# Designing a minibinder for a TonB family protein

How does a small protein grip a site made of exposed backbone, nonpolar side chains and scattered charges? Backbone groups need hydrogen-bond partners, nonpolar surfaces need covering, and charges are costly to bury unpaired. The target here is a TonB family protein from Cellvibrionales, possibly a single domain of it. All structures and binding effects below are computed, not measured.

Target: MRKLVSCFSSLLMLFSYSVYAREFCEDEVPIKSVPPAYPRIESPVGHSGYVVIEFIIDYKGEVTSPKVVVAVSEPTGRFAEPFAEAAIAALNQWSYEPRQIACESSQKFVFELTE

Starting binder: DDESERWLEWVLEILREQFPGAEISYERERVPYEGEERWGWRITVRVDGETYVAAAPDDADRAYVYREDEPGDPLMAIYRR

Backbone model:
Amino acid sequence: MRKLVSCFSSLLMLFSYSVYAREFCEDEVPIKSVPPAYPRIESPVGHSGYVVIEFIIDYKGEVTSPKVVVAVSEPTGRFAEPFAEAAIAALNQWSYEPRQIACESSQKFVFELTE
Amino acid sequence: DDESERWLEWVLEILREQFPGAEISYERERVPYEGEERWGWRITVRVDGETYVAAAPDDADRAYVYREDEPGDPLMAIYRR
């Protein structure tokens, strides 16, 4: 009686996507933050406004993928883009507590009249 | 077409947040954008006796919002998601 040893090794290579499920951040508070610099642009009147930025806090607590949603400038729109640039530059210097899963957050930066 | 509709939906979402209680209407139109005219959405926002217009071209990375009587001086930019 012959022993038939039939080893069929079918290795199904399942591509395991490292799906980093991202959630919305709750009350995350930065451990390092700086305010945006008020733009230095010649203007006969002071401008006020705000910028809303969406971003990701990654597992290291770093800000990634910052994206401007809206930028506002009054009494004219002249400072909207400068405000957005200043807000991005500030947010890129922020950091948060490290976490297990990246989360999505948003921040509103308010610019008030100066000088 | 589906992309244009998603763009409209996003701009409307932001406008409702920025102008609570506004009466908003929209139509497909050629809109002013950075010194040109482009095909897209003209969105009218009426609130507190003021009228604003958002010009949202299909092929731009943002929509500009201006007071109806000051189209050359937009006060707000709304960026694509």
């Amino acid at each position: 009686m012959r022993k038939l040893v039939s080893c069929f090794s079918s290795l199904l290579m399942l591509f395991s996507y490292s799906v980093y499920a991202r959630e919305f951040c709750e009350d995350e508070v930065p451990i390092k933050s700086v305010p945006p610099a008020y733009p230095r642009i010649e203007s006969p009147v002071g401008h006020s406004g705000y910028v809303v930025i969406e971003f990701i806090i990654d597992y290291k607590g770093e800000v990634t993928s910052p994206k401007v949603v809206v930028a506002v400038s009054e009494p004219t729109g002249r400072f909207a883009e400068p405000f957005a640039e200043a807000a991005i530059a500030a947010l890129n210097q922020w950091s948060y507590e490290p976490r297990q899963i990246a989360c999505e957050s948003s921040q509103k930066f308010v610019f008030e009249l100066t000088e | 077409d589906d992309e244009s509709e998603r763009w409209l939906e996003w701009v409307l979402e932001i406008l409702r947040e920025q102008f609570p209680g506004a009466e908003i209407s929209y139509e497909r139109e050629r809109v002013p954008y950075e010194g040109e005219e482009r095909w897209g959405w003209r969105i009218t926002v009426r609130v507190d006796g003021e009228t604003y217009v958002a010009a949202a071209p299909d092929d731009a990375d943002r929509a500009y919002v201006y007071r109806e009587d000051e189209p050359g001086d937009p006060l707000m930019a709304i960026y694509r998601r």

The binder's sixth strand pairs with the target's V69, A71 and S73, while its first helix covers target V69 and Y50. Each design mutates the parent, the best binder so far, and is compared with it.

## R67Y/M76Q

What follows from changing R67, which grazes target E74 and P75, and M76, which rests on target V70 and V72? The design falls far behind in the prediction, with no reliable binding arrangement. Polar glutamine may cover the valines poorly, though R67Y could also contribute.

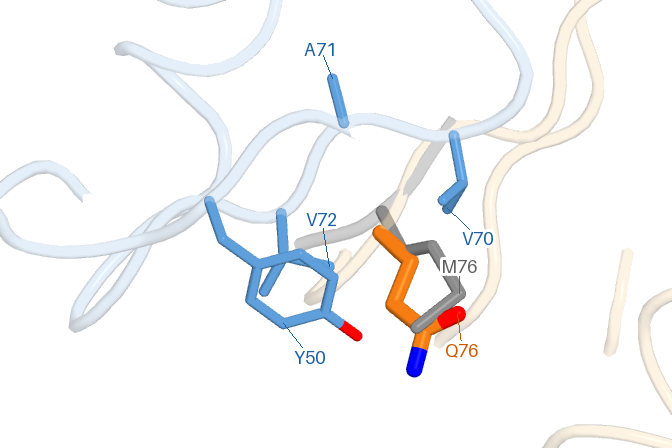
M76Q near target Y50, V70 and V72, with the old side chain gray, the new orange and target residues blue. The close-ups each come from a single predicted structure, whose polar contacts are dashed; the text counts only contacts that most of the models share.

## M76F/A77Q

What if M76 turns aromatic while A77, backbone-paired with target A71, turns polar? A large predicted loss follows, and the complex is uncertain. A rigid ring may fit the valines less well than flexible methionine, but either mutation could be responsible.

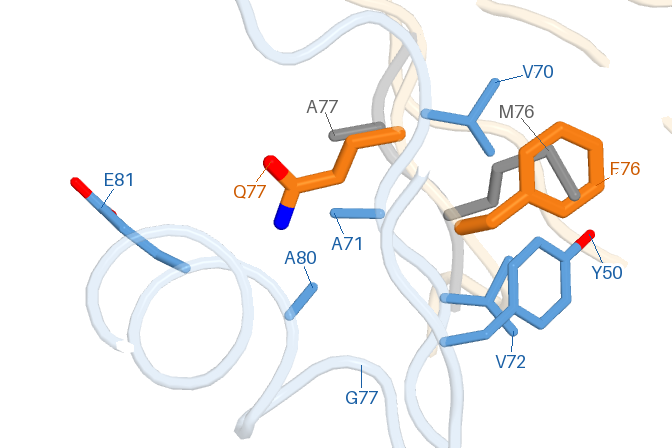
A77Q/M76F near target V70, A71, V72 and E81.

## Q18E/P74T

How about changing helix residue Q18, which leans on and hydrogen-bonds to target Y50, and loop residue P74, backbone-bonded to target G77? Predicted affinity is much lower. Those contacts all persist, leaving the result unexplained. The added charge or a looser loop might matter.

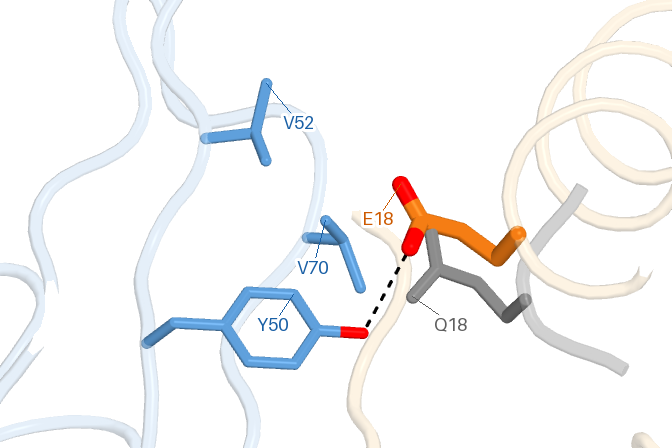
Q18E near target Y50 and V70.

## R67Q/Y79F

Can the binder spare the lightly engaged R67 and the hydroxyl of Y79, a residue that covers target V68 and V69 and pairs with V69's backbone? The mutations are expected to hurt. F79 keeps those contacts, but Q67 finds no lasting partner and binder D73 stops resting on target T76, so the loop contact may have loosened.

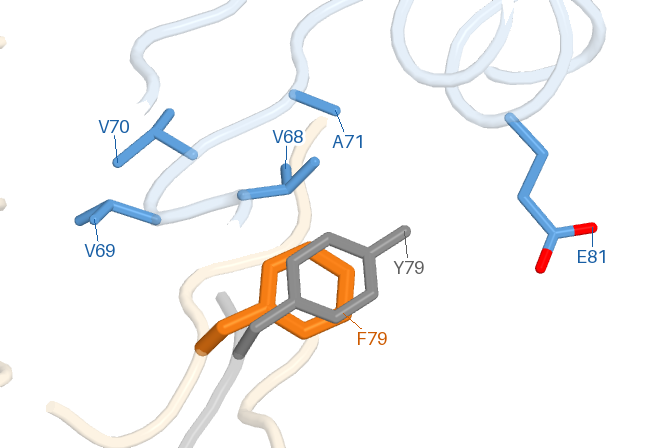
Y79F near target V68 and V69.

## I14M/R67Q

What happens when R67Q accompanies methionine in place of I14, a helix residue touching target V69? This design comes out far behind in the prediction. Neither new residue holds a contact. Losing the helix's cover at position 14 plausibly adds to any cost of R67Q.

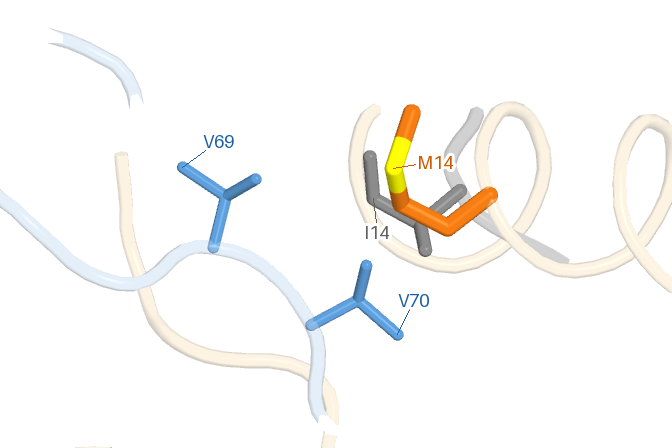
I14M near target V69 and V70.

## Q18M/Y79Q

Can Q18, target Y50's partner, become nonpolar while Y79, over target V68 and V69, loses its ring? The predicted loss is large, and no dependable complex emerges. Removing both a hydrogen-bonding amide and a broad packing surface probably weakens two anchors at once.

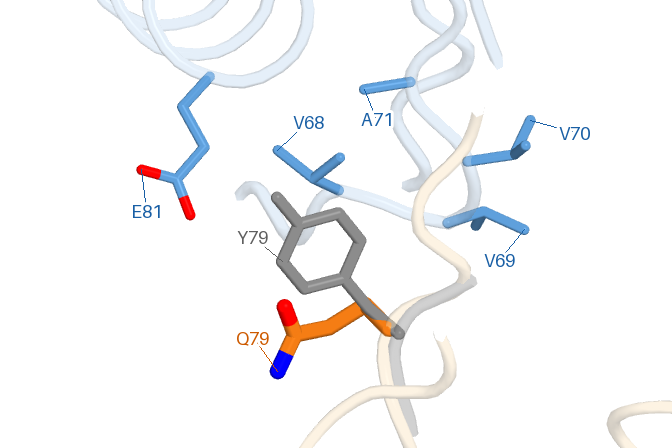
Y79Q, laid onto the parent's pose, near target V68 and V69.

## Q18N/Y79R

Would a shorter amide and an arginine serve at those same positions? Predicted affinity is far lower, with the binder's placement unresolved. Asparagine may not reach target Y50, and arginine brings charge to nonpolar valines.

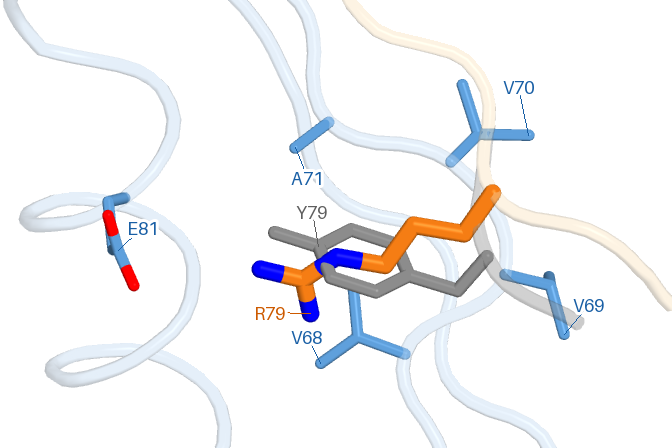
Y79R near target V68, V69 and E81.

## P74L/L75W/R81A

What about changing P74, L75 and R81, which bond through their backbones to target G77, S73 and K67, respectively? The combination is expected to hurt considerably. W75 and A81 keep their bonds, and W75 adds packing on target V72, but L74 only brushes G77. That lost loop bond may contribute.

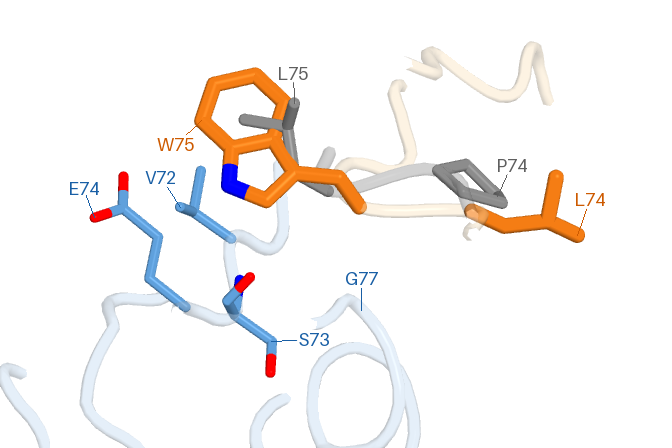
L75W/P74L near target V72, S73 and G77.

## R62K/R81Q

How does the binder fare on replacing R62, salt-bridged to target E81, and its terminal R81, backbone-bonded to target K67? It comes out ahead in the prediction and becomes the parent. K62 keeps the bridge, while Q81 lies against K67 and hydrogen-bonds to target V68's backbone. Removing a positive charge beside a lysine may help, although neither mutation is tested alone.

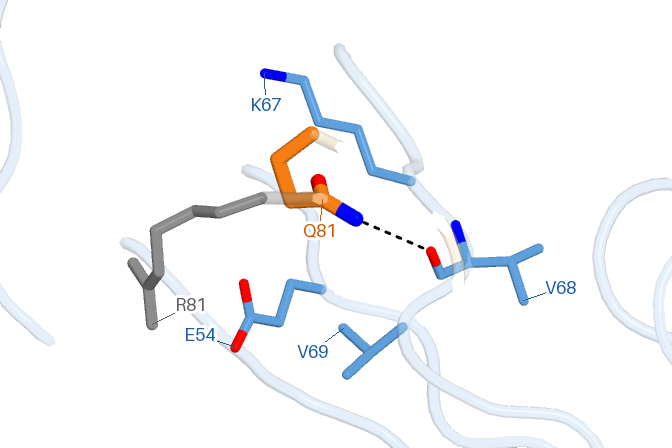
R81Q near target K67 and V68.

## D1S/D73N

What comes of neutralizing D1, which has no stable target contact, and D73, which touches target T76 and bonds to G77's backbone? The result is a predicted gain, and both mutations carry forward. S1 stays unengaged, while N73 keeps the T76 contact and bonds to target P75's backbone. Unlike aspartate, asparagine can donate a hydrogen bond to a carbonyl, a plausible source of the gain.

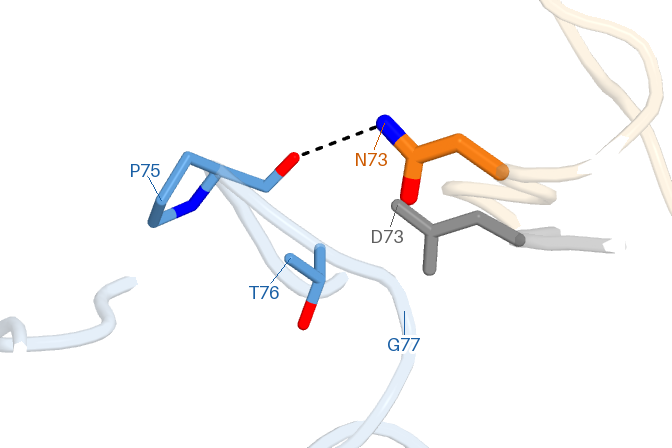
D73N near target P75, T76 and G77.

## I14L/K62N

What if I14, on target V69, becomes its isomer while K62, paired with target E81, loses its charge? Predicted affinity is sharply lower. L14 still touches V69 and binder Y79 gains target V70, but N62 has no partner. The missing salt bridge is one suspect, and leucine's shape another.

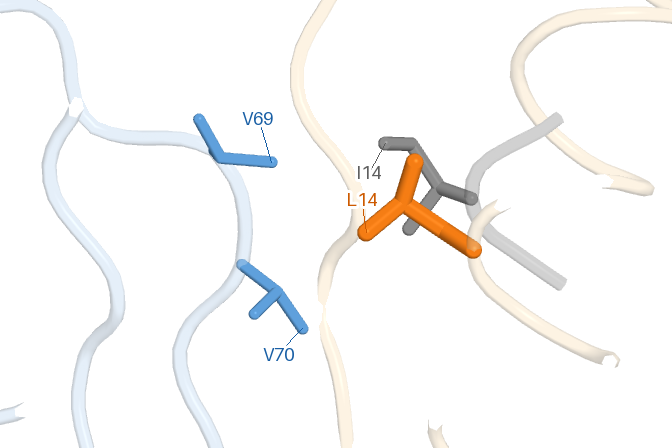
I14L near target V69 and V70.

## Q18N/A77P

Can Q18, bonded to target Y50, be shortened while proline replaces A77, opposite target A71? The design lands far behind in the prediction, without a trustworthy pose. Proline lacks a backbone NH and likely disrupts strand pairing, and Q18N may add to the cost.

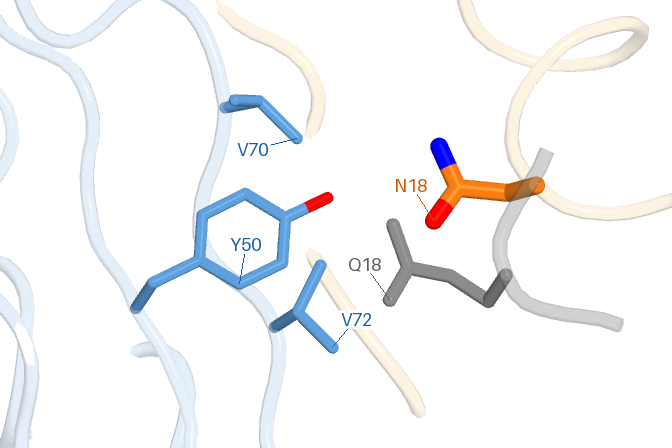
Q18N near target Y50 and V70.

## W10N/N73S

Will smaller residues do for W10, on target V69, and N73, against target P75 and T76? A large predicted loss results. Binder Y79 picks up target V70, but both new residues lose steady contact, probably because they cannot reach.

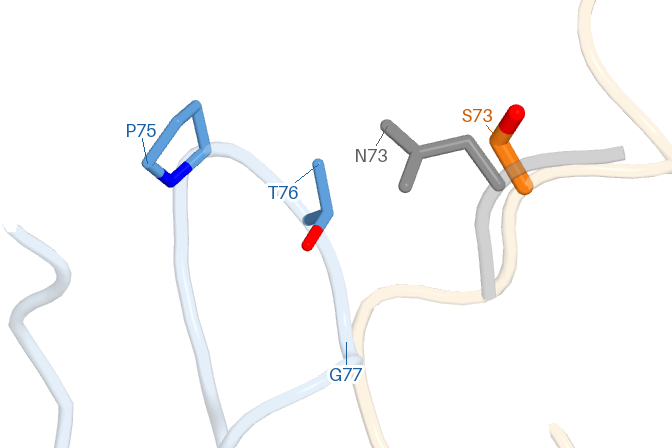
N73S near target P75 and T76.

## N73M/I78Y

What about methionine for N73, at the target's P75–T76 loop, and tyrosine for I78, which skims target V69 and V70? The pair is expected to hurt badly, and the model settles on no clear complex. Tyrosine may crowd the strand, while methionine gives up a side-chain hydrogen bond.

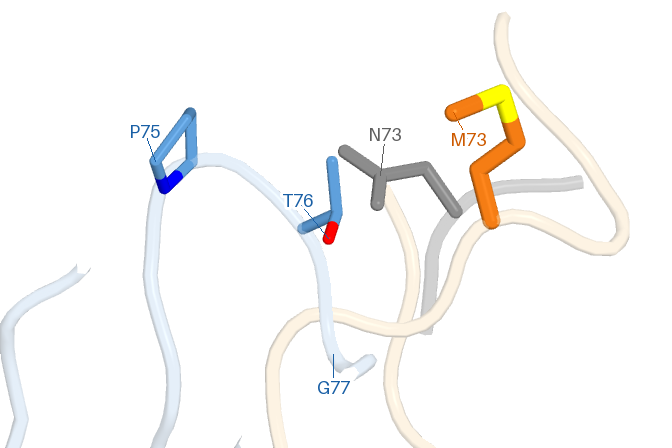
N73M near target P75 and T76.

## N73M/A77I

And if N73M instead accompanies a larger side chain at A77, target A71's backbone partner? Predicted affinity is about level, so the parent stays. M73 touches target T76 but loses the P75 bond. I77 keeps its pairing and reaches target A80 and E81, and binder Y79 gains target V70. The added packing may offset the lost bond, or I78Y may have been the previous design's main problem.

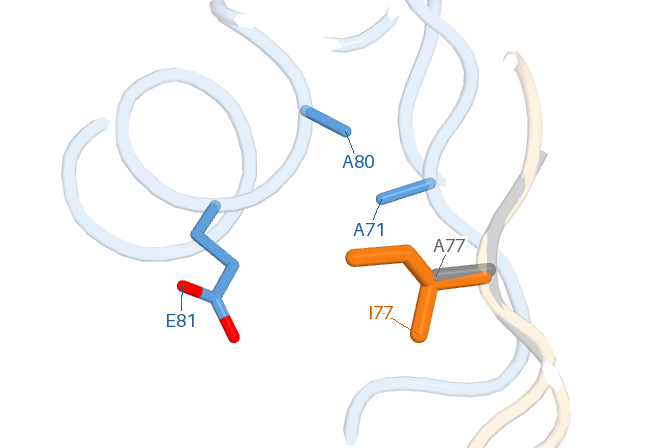
A77I near target A71, A80 and E81.

## I14L/M76K

How do leucine for I14, on target V69, and lysine for M76, on target V70 and V72, work together? They leave the design far behind in the prediction, its docking uncertain. A charge over two valines is a likely liability, though I14L could share the blame.

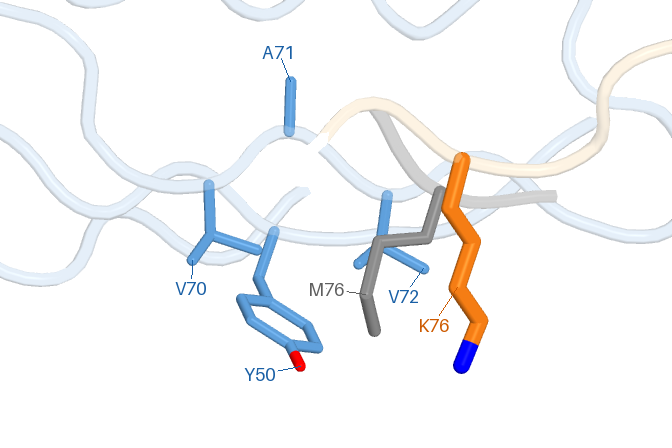
M76K near target V70 and V72.

## Q18R/M76F/Y79R

What if Q18, M76 and Y79 all change, altering the partners of target Y50, V70/V72 and V68/V69? Predicted affinity is much lower, with no convincing arrangement. Two new charges on a largely nonpolar surface may be costly, but the three effects cannot be separated.

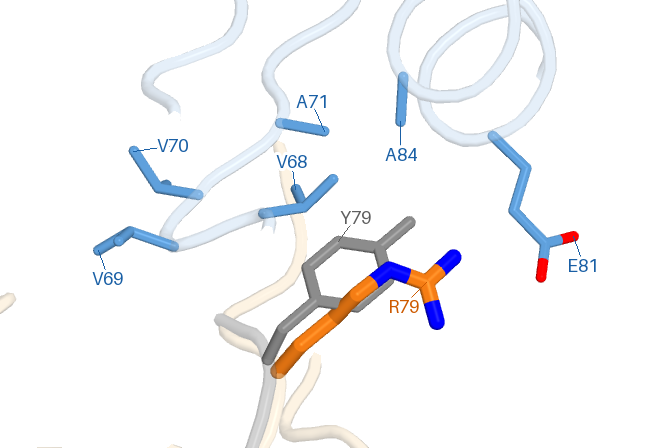
Y79R, laid onto the parent's pose, near target V68 and V69.

## I14V/E34R/A77V

What happens when valines replace I14, on target V69, and A77, opposite target A71, while the unengaged loop residue E34 reverses charge? The design comes out ahead in the prediction and is kept. V14 touches target V69 and V70, and V77 preserves the pairing. R34 takes over the salt bridge to target E81 from K62, binder Y64 also bonds to E81, and binder Y79 reaches target A84. Better charge pairing and valine's preference for strands may both contribute.

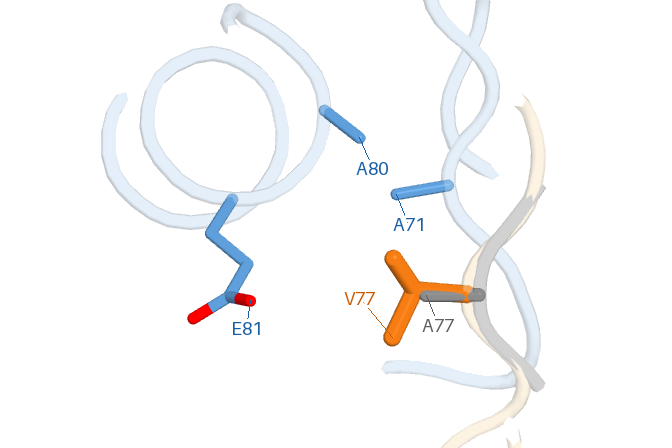
A77V near target A71, A80 and E81.

## What does this target want?

The best design carries D1S/I14V/E34R/R62K/D73N/A77V/R81Q. Its modelled interface is confident, and it comes out far ahead of the start in the prediction.

Final binder: SDESERWLEWVLEVLREQFPGAEISYERERVPYRGEERWGWRITVRVDGETYVAAAPDDADKAYVYREDEPGNPLMVIYRQ

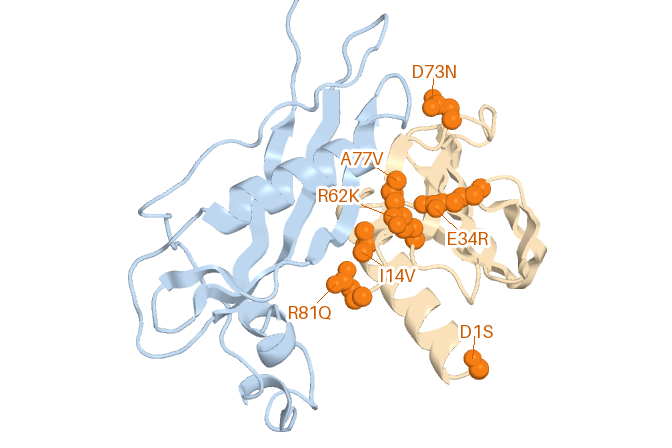
The final complex, with the target pale blue, the binder pale orange and side chains that differ from the start as orange spheres.

Since mutations always come in groups, individual preferences are inferences. The predictions favor a binder strand whose positions 75, 77 and 79 pair with target S73, A71 and V69, with a small or β-branched nonpolar residue at 77. They favor covering the target's valines with W10, a β-branched residue at 14, flexible M76 and aromatic Y79.

Around that core, they favor neutral amides: binder Q18 for target Y50, N73 for the P75–G77 backbone, and Q81 beside K67. Target E81 is best served by a positive partner from binder position 34 or 62, supported by Y64.

The predictions argue against proline in the paired strand, charged or polar replacements over the valines, and leaving target E81 unpaired. Every design that replaces binder Q18, P74, M76 or Y79 is expected to bind less well than its parent.